Student: What is the starting design, and how does it sit on its target?

Tutor: It is a helical minibinder of 92 residues, set against a proteinase inhibitor from a flowering plant. Its structures and all outcomes come from computational prediction, so real binding may differ.

Student: These are the sequences.

Target: SRRCPGKNAWPELVGKSGNMAAATVERENRNVHAIVLKEGSAMTKDFRCDRVWVIVNDHGVVTSVPHIT

Starting binder: MSLITRLALRLSRAVEAAGASSEEAGRRVYRRVIRRAAERGNLEEALVYLAMYAAAYGLSDDEVVEVLREFGIEPSDRVLRRYREFYEEAMQ

The two are predicted to dock like this:
Amino acid sequence: SRRCPGKNAWPELVGKSGNMAAATVERENRNVHAIVLKEGSAMTKDFRCDRVWVIVNDHGVVTSVPHIT
Amino acid sequence: MSLITRLALRLSRAVEAAGASSEEAGRRVYRRVIRRAAERGNLEEALVYLAMYAAAYGLSDDEVVEVLREFGIEPSDRVLRRYREFYEEAMQ
């Protein structure tokens, strides 16, 4: 995939609450919006440098590495 | 739970424990976990952490090779292919 400005992935946020992870992502890269989604949600297939999906389980816990996509 | 997820959770705890709040501090934690995995002879763990480091901070292919050599891992075609597999899995 394309490399975008700033930090592009947050492996260290796996296991954190989705809301905290989203806030951290947006704080650490001011060019992105972080959107919390439940596992299995429909996601667009286009690529954007300003978007991070924060995927959570039924308990709101991040289950995959948040990254620009 | 996948290897990627288990190691990401360990990394998460390491970053929190270090109080890493700057890019430079975060990079040091990532590098530390790679080094420790390599020192234990756990090649797959080292490659997973390297993939996470590369994804987070945008390492070029040349920089990935430099990190492997720094930690005593020969950057053979097999090693680089395995690294790329972990990178793709982490970024799916």

Which residues meet?

Tutor: On the binder's first helix, A8 and L9 rest against target V14, L11 covers target P11 and E12, S12 and V15 meet target E12, and E16 forms a salt bridge with target K16. From the second and third helices, binder Y30 and M52 pack against target P11, with Y30 also hydrogen bonding to target E12. Binder A56 makes a backbone hydrogen bond with target N8, while binder M91, on the fifth helix, lies against target A9 and H67.

Student: What does the first trial, L9H+A90E, do?

Tutor: It scores far below the start, which remains the working design. Histidine only grazes target V14, where leucine packed, and glutamate at 90 merely brushes target V65. The binder shifts, and its A8 also leaves V14. Polar groups probably suit these valines poorly, though either substitution could be responsible.

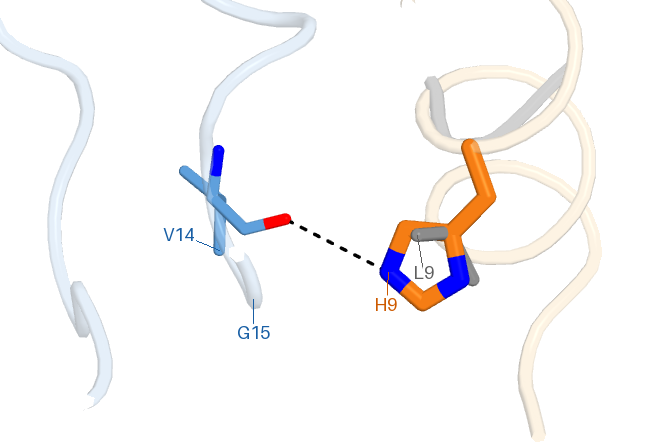
L9H near target V14 and G15, with the old binder laid onto the new pose, the old side chain gray, the new one orange and target residues blue. Only one of the repeated predictions is pictured each time, with dashes for its possible hydrogen bonds; the description keeps to bonds found in a majority of the models.

Student: And A8S+L11H?

Tutor: This pair is predicted to be very damaging, leaving no reliable pose. Binder A8 covered target V14, and binder L11 covered target P11 and E12. Making both polar may weaken that hydrophobic patch.

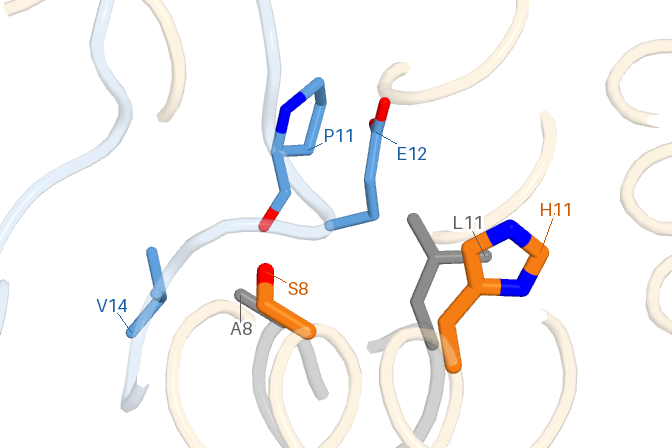
A8S+L11H with target P11, E12 and V14.

Student: What about A90V alone?

Tutor: It is expected to help and joins the working design. On the fifth helix, alanine hardly reached target V65, whereas valine packs against it. The added hydrophobic contact plausibly outweighs a new approach between like charges, binder R27 and target R2.

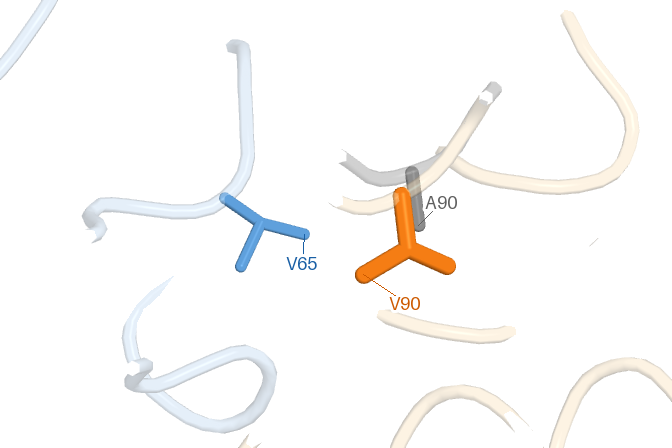
A90V beside target V65.

Student: How does E45L fare?

Tutor: It scores below the working design. Neither side chain at this third-helix position contacts the target steadily, so any effect seems indirect. Binder L11 loses its packing on target P11 and E12, but the link is unclear.

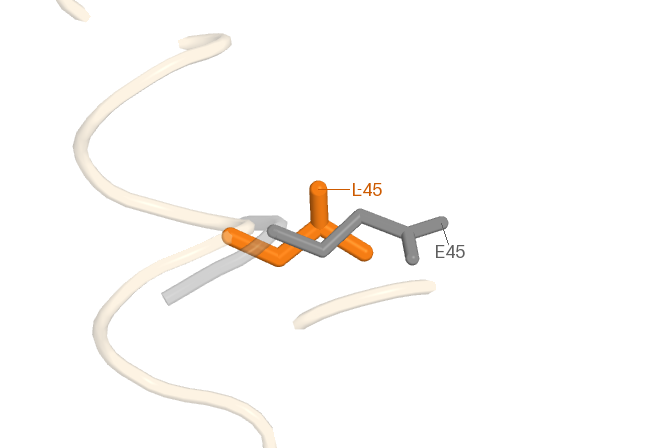
E45L, with no target residue close enough to draw.

Student: What happens with S12D+L59R?

Tutor: That is computed to be strongly unfavorable. Binder S12 hydrogen bonded to the backbone of target E12 and V14; aspartate trades those bonds for a salt bridge with target K16. Binder loop residue 59 loses its backbone bond to target S1, and the pose shifts, pulling binder A8 and L9 off V14. Aspartate cannot donate a hydrogen bond as serine does, which may contribute.

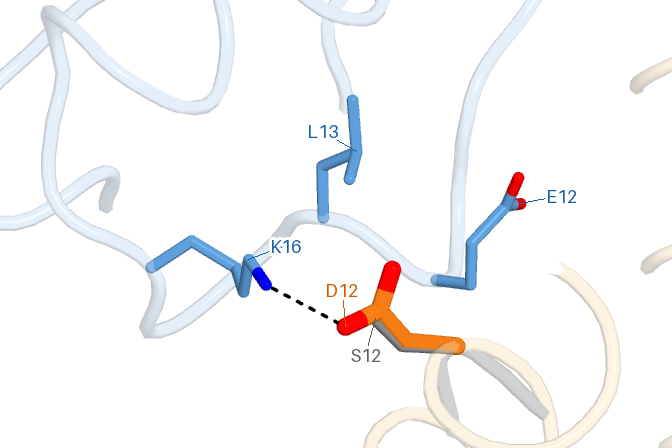
S12D with target E12, L13 and K16, the old binder laid onto the new pose.

Student: And L9I+A55G?

Tutor: The pair is predicted to be tolerated, with no real gain, so it is not kept. Isoleucine covers target V14 as leucine did, and position 55 still only skims target N8 and A9. Binder S12 loses its bond to V14's backbone without an evident net cost.

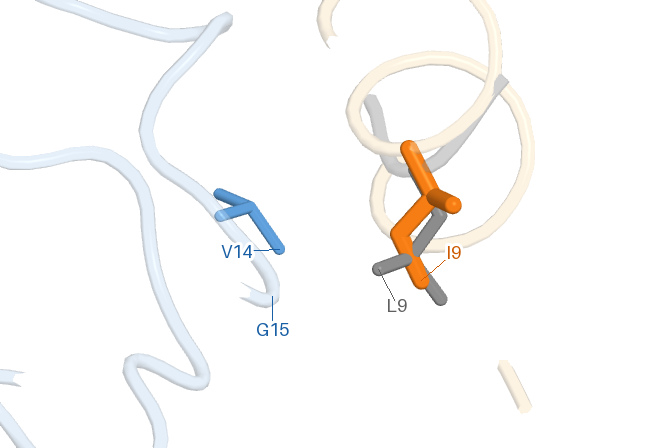
L9I beside target V14 and G15.

Student: What does N42E+Y83A do?

Tutor: It scores above the working design, and both substitutions are carried forward. Binder positions 42, in a loop, and 83, on the fifth helix, have no steady target contact before or after. The contacts do not explain the gain, and neither substitution can be credited separately.

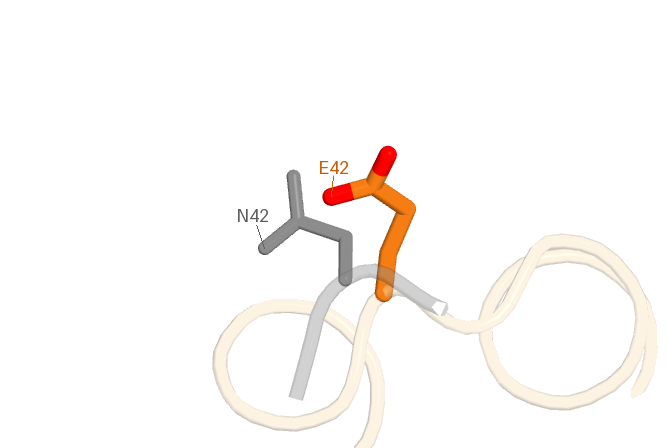
N42E, with no target residue within drawing range.

Student: What about T5D?

Tutor: It scores about level and is left out. Threonine, on the first helix, lightly touched target V14 and T63, while aspartate rests on target S64. Binder V90 gains a backbone bond to target H67, but binder Y30 stops packing on target E12, so the changes may cancel.

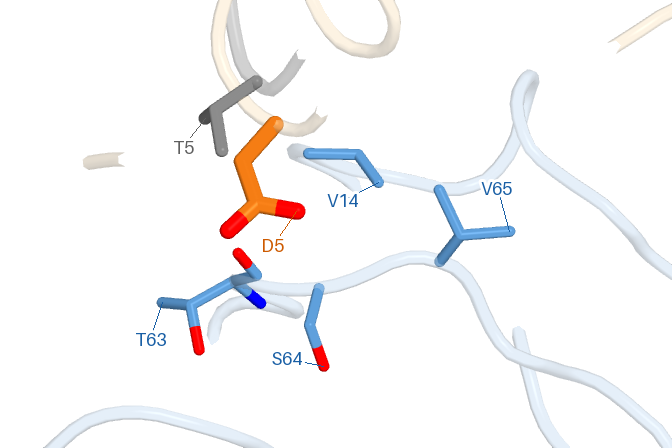
T5D among target V14, T63, S64 and V65.

Student: How does M52W come out?

Tutor: It is expected to hurt. Tryptophan still lies on target P11, but binder L11 loses that proline, and binder L9 and S12 lose contacts with target V14. The large ring may push the first helix out of place.

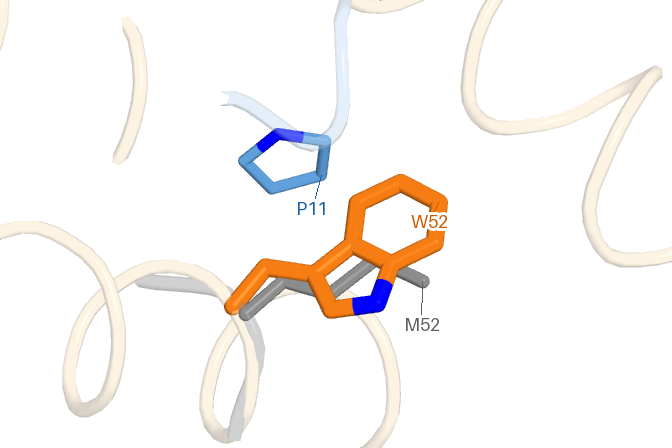
M52W beside target P11.

Student: And A8L+L59K?

Tutor: The combination is computed to be unfavorable. Leucine at 8 reaches beyond target V14 to P11 and V65, while position 59 has no steady contact either way. However, binder V90 comes off V65, and binder M91 loses its backbone bond to target H67. Leucine may crowd the fifth helix, although the lysine could also matter.

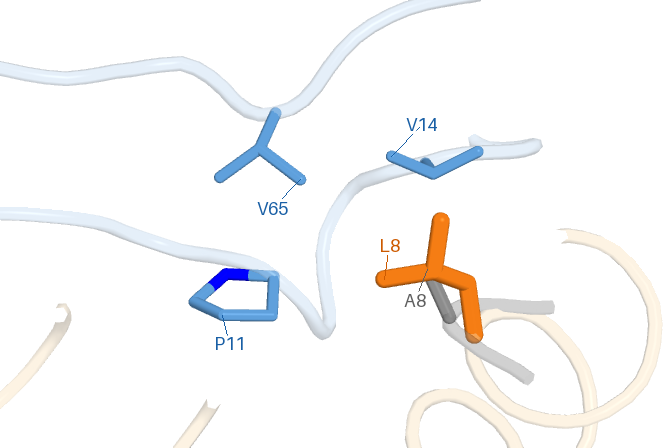
A8L with target P11, V14 and V65.

Student: What does D61E change?

Tutor: It is predicted to be neutral and is not adopted. Both acidic side chains, on the fourth helix, lack steady target contact. Backbone bonds appear from binder A55 to target R3 and binder Q92 to target H67, without a clear benefit.

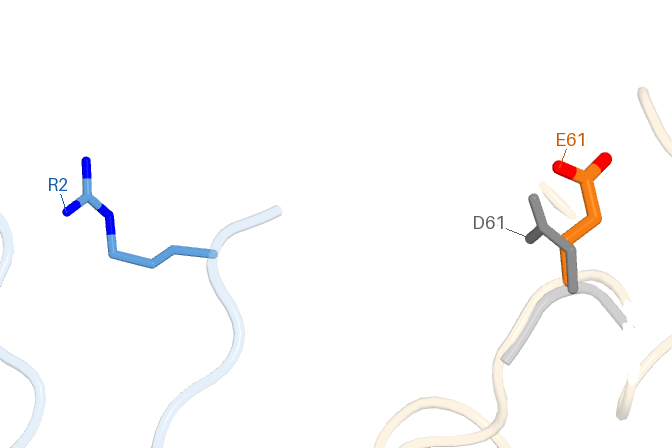
D61E near target R2.

Student: What about Y30W+M91L?

Tutor: That scores below the working design. Leucine keeps methionine's contacts with target H67. Tryptophan stays on target P11 but loses tyrosine's packing and hydrogen bond with target E12. The missing hydroxyl is a plausible cause, though the pair does not isolate it.

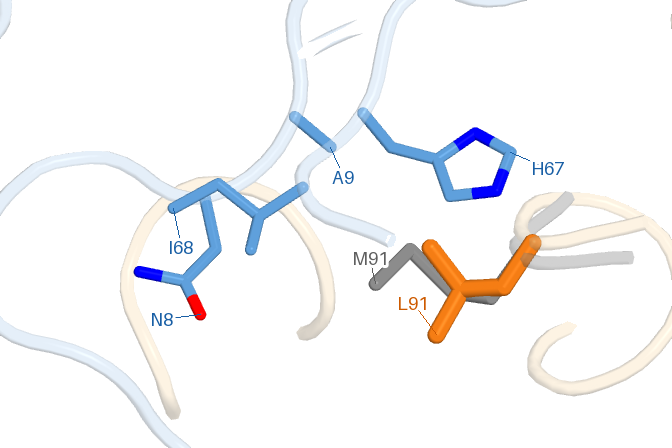
M91L with target N8, A9, H67 and I68.

Student: And M52L?

Tutor: It is predicted to be advantageous and enters the working design. Leucine still packs on target P11, now joined by binder A56 as binder L11 withdraws. Binder Y30 exchanges packing on target E12 for a bond to its backbone, binder T5 bonds to target T63's backbone, and A56 loses its bond to target N8. Compact leucine may let the helices settle better than methionine or tryptophan does.

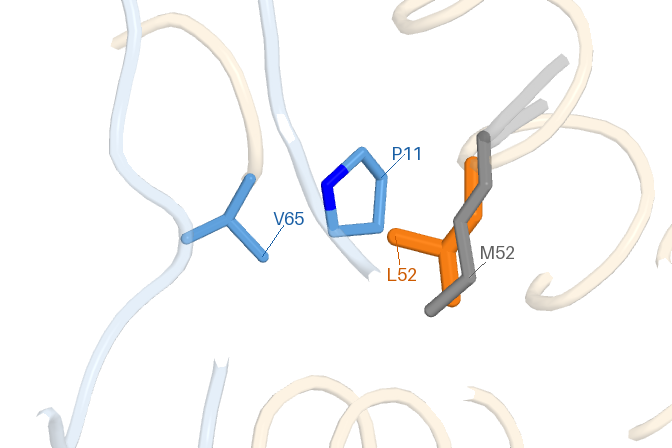
M52L with target P11 and V65.

Student: How does A8G+Q92N fare?

Tutor: It is expected to hurt severely, and no dependable pose emerges. Glycine removes the methyl group that met target V14 and can destabilize a helix. Binder Q92 held target H67 through a backbone bond, which asparagine could in principle keep, so I suspect glycine more, without proof.

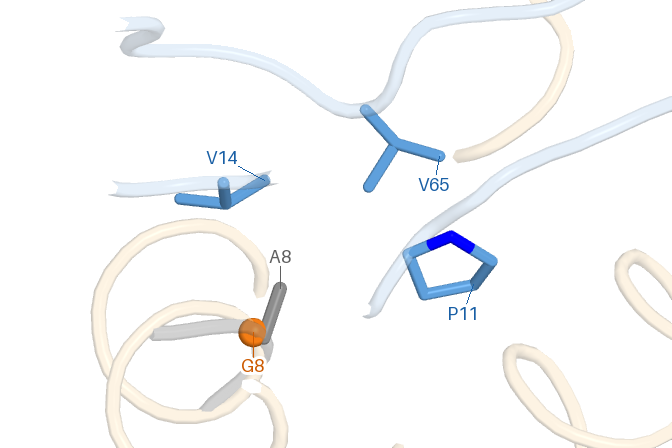
A8G with target P11, V14 and V65, the variant laid onto the earlier design's pose.

Student: What happens with M91K?

Tutor: It scores far below the working design. The backbone bond to target H67 survives, but packing on target A9 and H67 disappears, and lysine's positive charge lands near target R3. Binder G58 also loses its bond to target S1. Repulsion and lost hydrophobic contact probably both contribute.

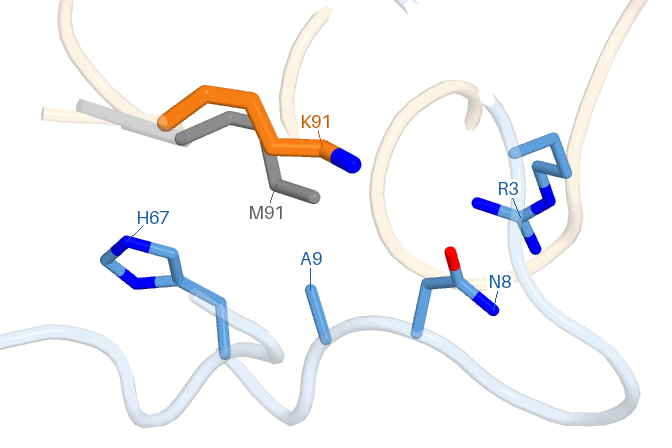
M91K among target R3, N8, A9 and H67.

Student: And A8W+L9I?

Tutor: The pair is computed to be highly unfavorable, with no trustworthy pose. Both original residues packed on target V14. Since L9I was tolerated in an earlier pairing, the bulk of tryptophan is the likelier problem.

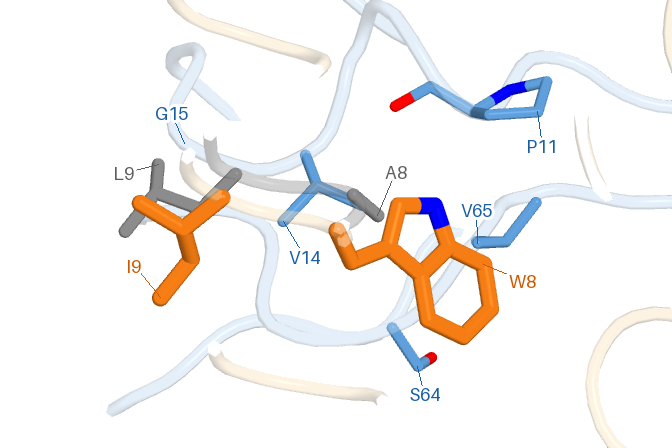
A8W+L9I with target P11, V14, G15, S64 and V65, the variant laid onto the earlier design's pose.

Student: Which design is best overall?

Tutor: The one carrying N42E+M52L+Y83A+A90V. It scores far above the start, and its interface is predicted with confidence.

Final binder: MSLITRLALRLSRAVEAAGASSEEAGRRVYRRVIRRAAERGELEEALVYLALYAAAYGLSDDEVVEVLREFGIEPSDRVLRRAREFYEEVMQ

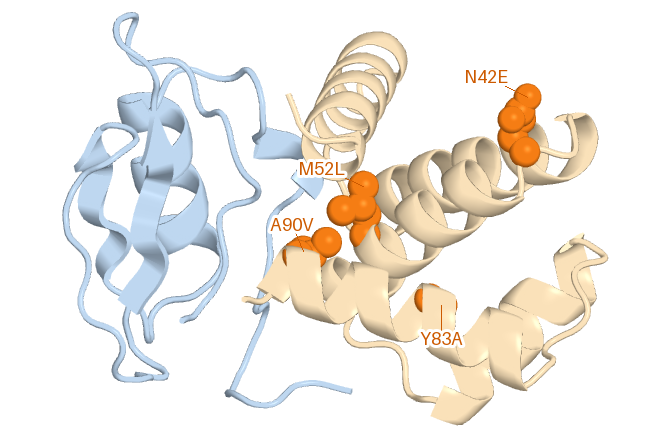
The whole final complex, with the target pale blue, the binder pale orange and side chains that differ from the start as orange spheres.

Student: So what does this target want from a binder?

Tutor: The predictions favor closely fitted hydrophobic side chains over target P11, V14 and V65: alanine at binder position 8, leucine or isoleucine at 9, leucine at 52 and valine at 90. Binder 91 suits an uncharged, nonpolar residue such as methionine against target A9 and H67. Around these, the favored design keeps binder S12 and Y30 hydrogen bonding to target E12, binder E16 paired with target K16, and backbone bonds to target S1 and H67.

The predictions argue against tryptophan at binder 52 and lysine at 91, near target R3. Less certainly, because those substitutions came in pairs, they discourage replacing binder A8, S12 or Y30, or putting polar residues at 9, 11 or 90. Even binder positions without steady target contact can change the predicted outcome in either direction.